The target is the protein with UniProt accession Q553D3.

Target sequence: NRFKSVNELYSTELSYLNSLLILRDFYFIPMEVEARVTKLFKSEEINKVFSNLKSILQISTEITHLLEERLSVSPVKIGDIFVKFAPIFKIYVEYVNNFDKVAPQLKAMTENPQSKKFFSEQRNKSRVATDINSLLIMPVQRCPRYELLLREILKHTQEDHVEFKNIKSAYESIKDINKYINDR

Starting minibinder sequence: GSRVKILVMVEGDSPEKLREFAERVIEEARELAEKLGGKITVVVTEDGNRLLILITVEGLTPEEAKEIAERLKELAEELAKKLGLEVYIIVRIYK

The two are predicted to dock like this:
């Protein structure tokens, strides 16, 4: 069902955005405060963990808002959103390429008992059972997930549907950008 | 009032040209917002050979929001071409 597949794209984007907000509000920002106040962390360490998370968060915020608008109007049209955002997803290259460094950096930081306590306390405050490593991998997985979601929407979009061309273009554009990200 | 968000990603191999692009686009955005009485917020994120610029202007009439959006889009496109940069722009006007 096309409607179900489009709603899945939106609901997973909202879930993704909420995960990014948790990373910002319960980890990134508090870690920067500790870096200034207690010197528990160095800015270099924080930047290695989070890379360009702020850019990714900004992109997801705008996609979420656009999807909300489009879902409130019939017929639902979302393909142009992904055609336009596909080249902007080049931002993900830095994050994906940095990700191999994240787990070792976190492990090194948590050898300090005060840092380990900090991460545990922030996890409790966030009320999310998922640890920071599981949140940090989500951007690595998001662009490939867009490809799968758009493929499913295209599968349920008849060739004579008003949005067929745009969904097909979106799928192709995201497929190309995933190749670009993988090659870099 | 109406609000406009302009998301600009610009990329190129010259940090100086990227900075010049950002400075000129942001300066024009601030001048237009001031002239029209709008409240402006700018967020710039650096990412290697790319900049991501989010410009938000609030407190506008619908006509003013459309005007700022068109003017900044034209400036960004013209300046990117002049400086040999690639640019991608998403404009959203709401409420």

Every structure and binding effect here is computed rather than measured.

## Round 1: Position 58

Problem: The binder's E58, on strand 3, has no steady contact with the target. Is the E58->K variant a weaker or stronger partner?

Solution: Neither, by prediction, so the starting design remains the parent. K58 makes no lasting contact either, which probably explains why reversing its charge matters so little.

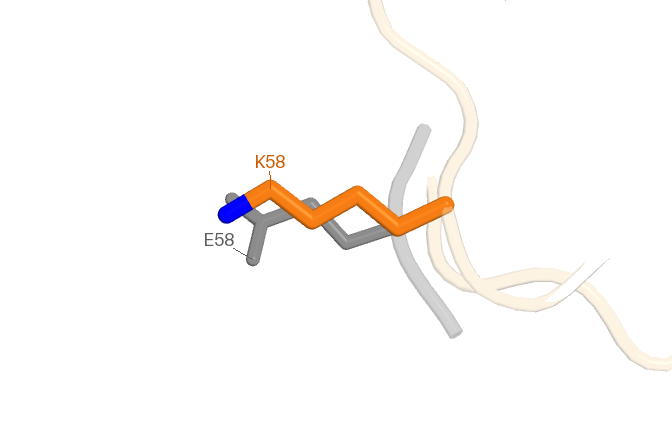
E58->K has no target residue near enough to draw; close-ups show old side chains in gray, new ones in orange and target residues in blue. Here and below, any dashes link polar atoms that lie close in one sampled model; the text goes by what most predictions agree on, which may be fewer bonds.

## Round 2: Positions 5 and 52

Problem: Binder K5 forms a salt bridge with target E62, while binder L52 rests against target S55 and Q58. Would K5->R/L52->F hurt binding?

Solution: Yes, it's predicted to hurt badly, and the parent stays. No reliable bound arrangement emerges, so contacts cannot tell us which larger side chain is responsible.

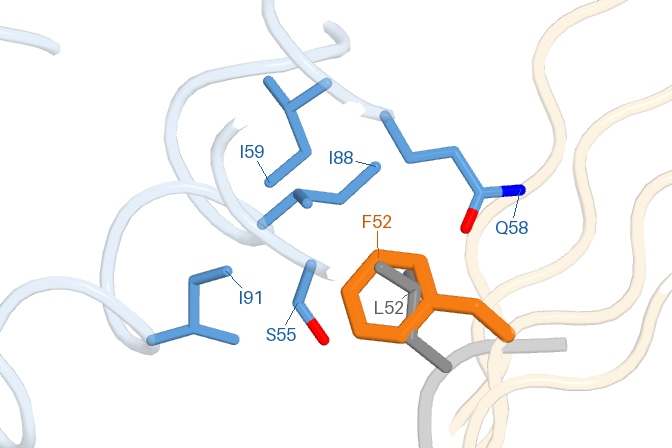
L52->F with target S55, Q58, I59, I88 and I91.

## Round 3: Positions 5, 11 and 88

Problem: Binder K5 and E11 pair with target E62 and K90, respectively. Binder Y88 lies against target P87 and hydrogen-bonds to the same K90. Is the effect of K5->Y/E11->Y/Y88->V on affinity positive, negative, or null?

Solution: Strongly negative, as modelled, so all three are dropped. The binder cannot be placed with confidence. Removing two salt bridges and a hydrogen bond at once is a plausible cause.

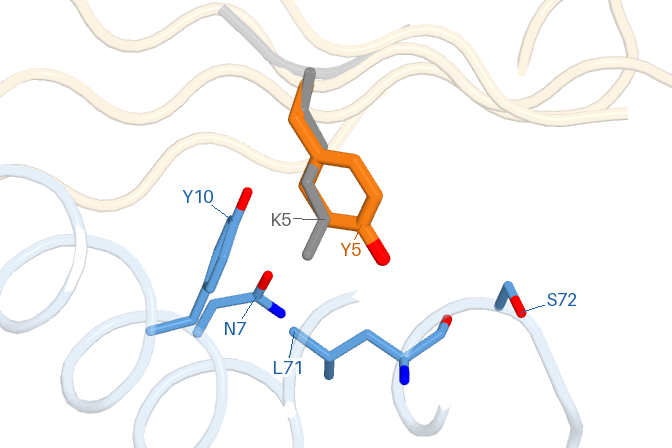
K5->Y, with the old binder laid onto the new pose, near target N7, Y10, L71 and S72.

## Round 4: Positions 6, 54 and 91

Problem: Binder L54 only grazes target Q58 and E62, and binder I6 and V91 make no steady contact. Quick check on I6->L/L54->V/V91->E: gain, loss, or wash?

Solution: A predicted gain, and this becomes the parent. V54 settles against target Q58, while L6 and E91 stay off the interface. Binder K5 and L7 now press on target E62, though L7 leaves target F85 and binder Y88 loses its hydrogen bond. Compact, strand-friendly valine may help the sheet seat, but no substitution is isolated.

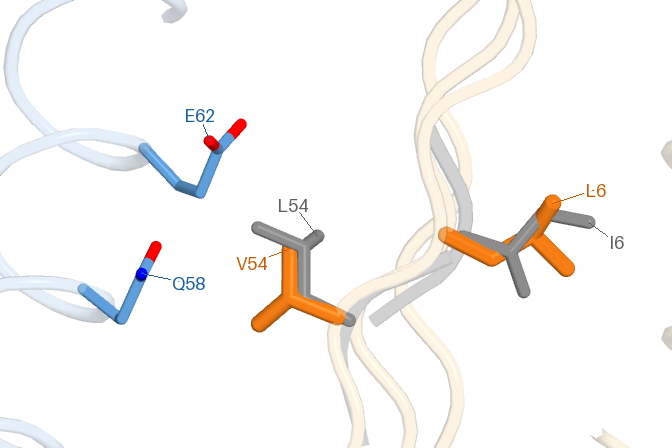
L54->V and I6->L with target Q58 and E62.

## Round 5: Positions 5, 52 and 94

Problem: Binder K5 pairs with target E62, binder L52 now touches target S55 and I91, and binder Y94 skims target E62 and H65. Is the K5->R/L52->F/Y94->R variant a weaker or stronger partner?

Solution: Much weaker, the prediction says, so the parent stands. R5 keeps the salt bridge, F52 meets target S55, Q58 and I59, and R94 finds no steady partner. Binder R92 leaves target H65 and also pairs with target E62. Three neighboring arginines may crowd this patch.

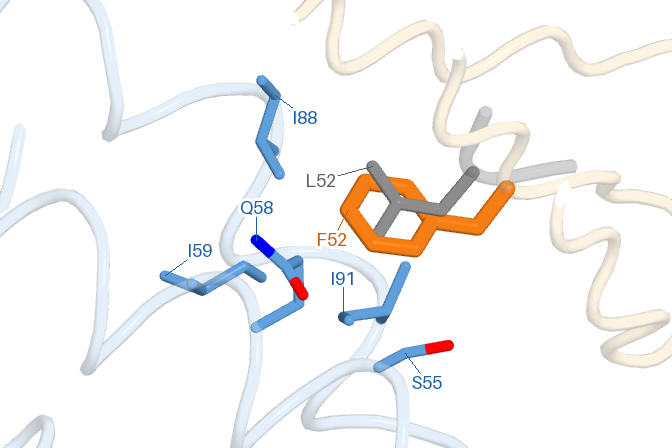
L52->F beside target S55, Q58, I59, I88 and I91.

## Round 6: Positions 52 and 92

Problem: Binder L52 touches target S55 and I91. Binder R92, on strand 4, lies along target H65 and L66 and forms a salt bridge with E69. Would L52->F/R92->E hurt how this binder sticks?

Solution: No, it's predicted to help a great deal, and both substitutions carry forward. The binder shifts, placing F52 against target S55, Q58 and I59. E92 still touches target L66 but pairs with target R70, while binder R3 takes over target E69. Binder K5 gains a hydrogen bond to target H65, and binder L7 regains target F85.

The charge reversal plausibly lets the binder satisfy both charges on this stretch of helix. Earlier F52 variants fared poorly, which points toward E92, though the two may work together.

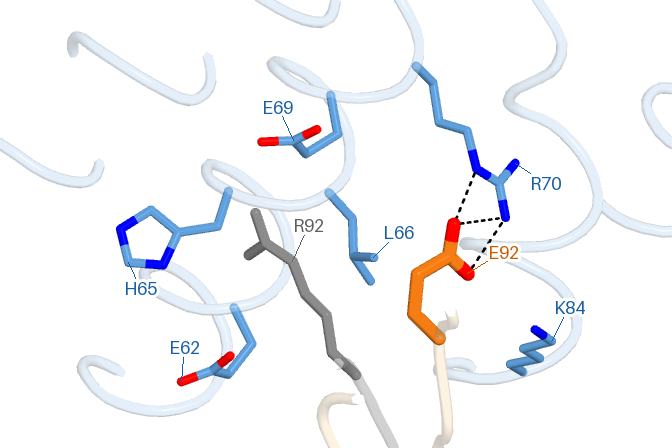
R92->E with target E62, H65, L66, E69, R70 and K84.

## Round 7: Positions 5 and 94

Problem: Binder K5 engages target E62 and H65, and binder Y94 now leans on target E69. Is the effect of K5->R/Y94->R on affinity positive, negative, or null?

Solution: Null, as computed, and neither is kept. R5 preserves the salt bridge and rests on target H65, while R94 hardly reaches target E69. Arginine seems simply to repeat lysine's job at position 5.

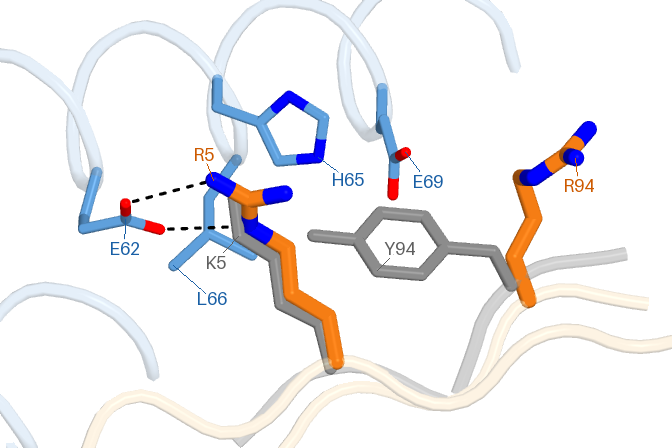
K5->R and Y94->R with target E62, H65, L66 and E69.

## Round 8: Positions 7 and 94

Problem: Binder L7, on strand 1, contacts target E62 and F85, and binder Y94 contacts target E69. Is L7->F/Y94->R a gain, a loss, or a wash?

Solution: A predicted wash, leaving the parent unchanged. The larger F7 also reaches target Q58 and I88, but R94 only brushes target E69, and binder K5 loses its hydrogen bond. These changes may cancel.

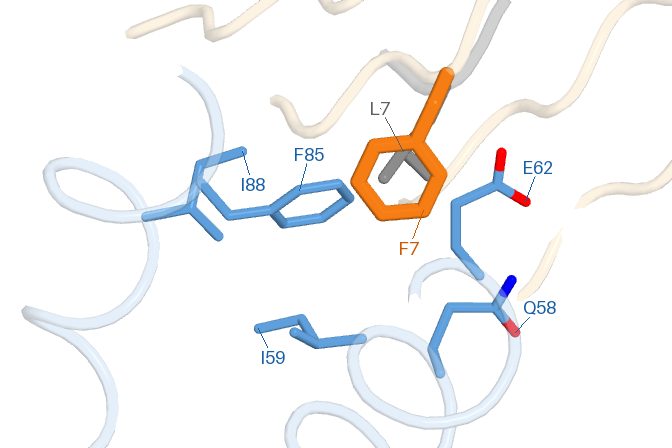
L7->F with target Q58, I59, E62, F85 and I88.

## Round 9: Positions 7, 31, 41, 57 and 58

Problem: Among these binder positions, only L7 steadily touches the target, at E62 and F85. Does L7->F/E31->K/T41->R/V57->I/E58->K make a weaker or stronger partner?

Solution: Apparently neither, in the model, so the parent holds. F7 adds target Q58, binder K5 again loses its hydrogen bond, and the other four remain off the interface. The ring may just trade one contact for another.

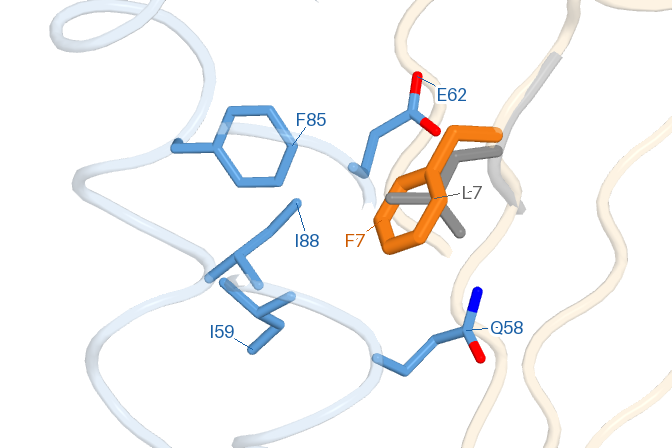
L7->F among target Q58, I59, E62, F85 and I88.

## Round 10: Positions 8 and 94

Problem: Binder V8 has no regular target contact, and binder Y94 sits against target E69. Would V8->I/Y94->R hurt binding?

Solution: No real effect is predicted, and the pair is set aside. I8 stays out of contact. R94 touches target E69 and hydrogen-bonds to its backbone, perhaps offsetting the bond lost between binder K5 and target H65.

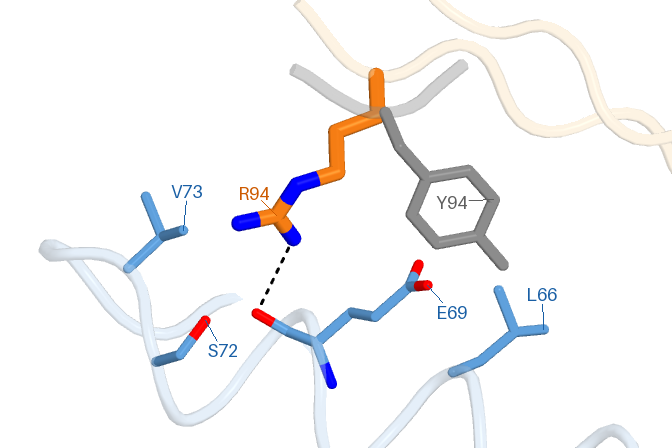
Y94->R with target L66, E69, S72 and V73.

## Round 11: Positions 5, 7, 91 and 94

Problem: Binder K5 engages target E62 and H65, and binder L7 touches target E62 and F85. Binder E91 makes a backbone hydrogen bond to target K84, and binder Y94 meets target E69. Is the effect of K5->R/L7->F/E91->D/Y94->R positive, negative, or null?

Solution: Sharply negative for predicted affinity, so the parent stays. F7 adds target Q58 and I88, and R94 pairs with target E69. However, R5 holds target H65 without the E62 salt bridge, and D91 scarcely reaches target K84. Binder M9 loses target I88 and I91, and binder E11 loses target K90.

Aspartate is the only previously untried substitution, and it suits strands poorly, so it may distort the sheet. The combination could also be responsible.

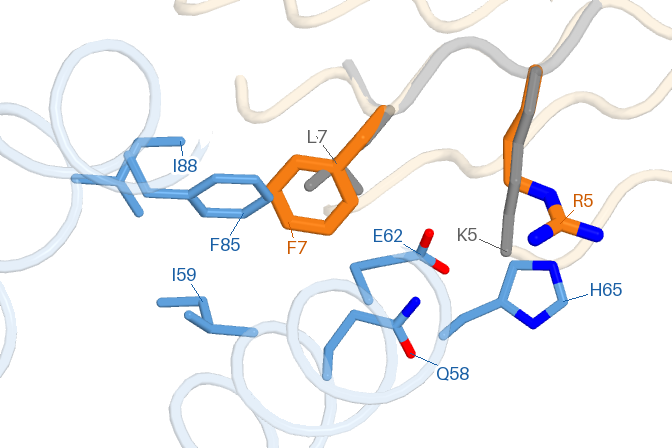
L7->F and K5->R with target Q58, I59, E62, H65, F85 and I88.

## Round 12: Positions 5, 7, 8, 31 and 58

Problem: Binder K5 and L7 together cover target E62, H65 and F85, while binder V8, E31 and E58 lack steady contacts. Quick check on K5->R/L7->F/V8->I/E31->K/E58->K: gain, loss, or wash?

Solution: A slight predicted gain, and all five enter the parent. R5 pairs with target E62 and rests on H65, F7 spans target Q58, E62 and F85, and binder Y94 gains a hydrogen bond to target H65. The other three remain out of contact. Each substitution has appeared in a neutral variant, so small effects may be adding up.

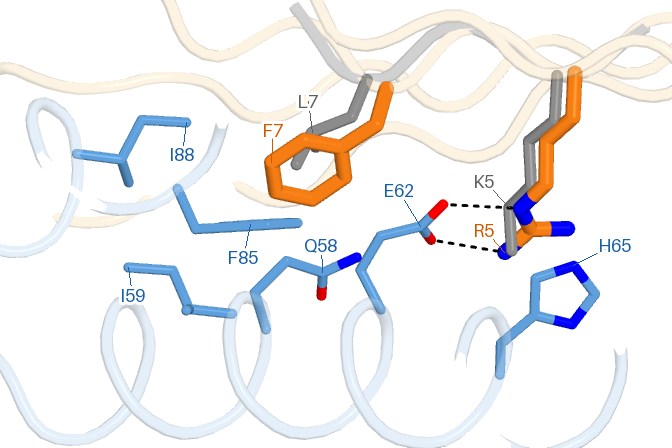
L7->F and K5->R beside target Q58, I59, E62, H65, F85 and I88.

## Round 13: Positions 5 and 7

Problem: Binder R5 holds target E62 and H65, and binder F7 lies across target Q58, E62 and F85. Is the R5->Y/F7->R variant a weaker or stronger partner?

Solution: Far weaker, by prediction, and it is discarded. There is no dependable pose to inspect. The likely trouble is that tyrosine cannot form the salt bridge, while arginine brings charge to the target's nonpolar F85.

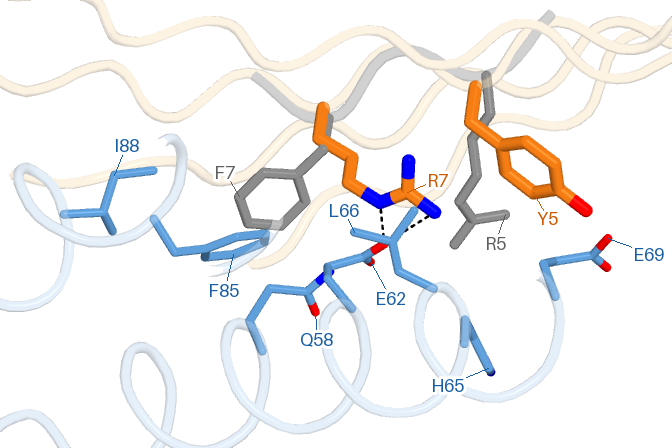
F7->R and R5->Y with target Q58, E62, H65, L66, E69, F85 and I88.

## Round 14: Position 88

Problem: Binder Y88, on strand 4, covers target P87 and I88. Would Y88->M hurt how this binder sticks?

Solution: Yes, it's predicted to hurt slightly, so tyrosine stays. M88 touches the same two residues, but a flexible chain may fit against proline less well than a flat ring does.

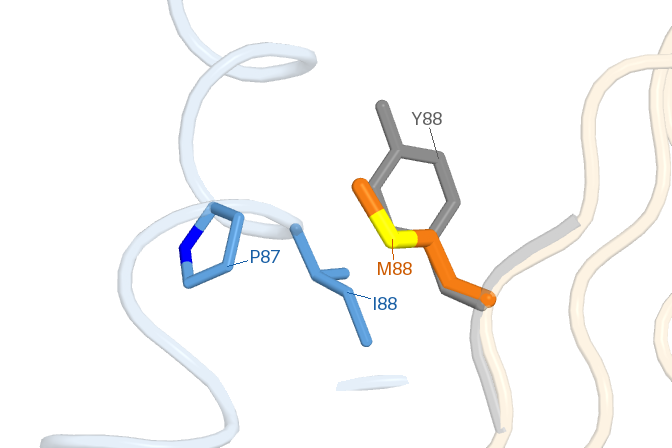
Y88->M with target P87 and I88.

## What this target wants

The best design comes from round 12 and is predicted to bind far better than the start. It carries K5->R/I6->L/L7->F/V8->I/E31->K/L52->F/L54->V/E58->K/V91->E/R92->E.

Final sequence: GSRVRLFIMVEGDSPEKLREFAERVIEEARKLAEKLGGKITVVVTEDGNRLFIVITVKGLTPEEAKEIAERLKELAEELAKKLGLEVYIIEEIYK

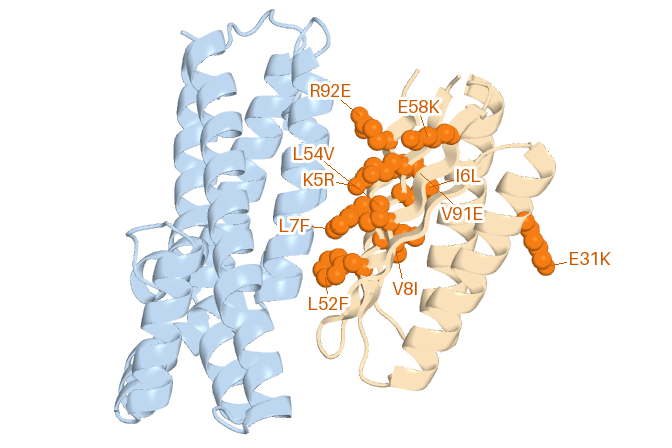
The final complex, with the target in pale blue, the binder in pale orange and side chains that differ from the start as orange spheres.

The predictions favor a sheet with a nonpolar center laid across the target's helices. Leucine or phenylalanine at binder position 7, together with M9 and I90, covers target F85, I88 and I91. Binder F52 lies against target S55 and Q58, though it is favored only in designs that also carry E92. Binder position 88 slightly prefers tyrosine to methionine.

Around that center, they favor matched charges: lysine or arginine at binder position 5 for target E62, binder R3 for target E69, binder E92 for target R70, and binder R50 for target E94.

On the binder, they argue against tyrosine at 5, arginine at 7 and aspartate at 91, although each was tested only alongside other substitutions. Arginine at 94 shows no predicted advantage over tyrosine, and new contacts seem a poor trade when they cost the existing salt bridges and nonpolar center.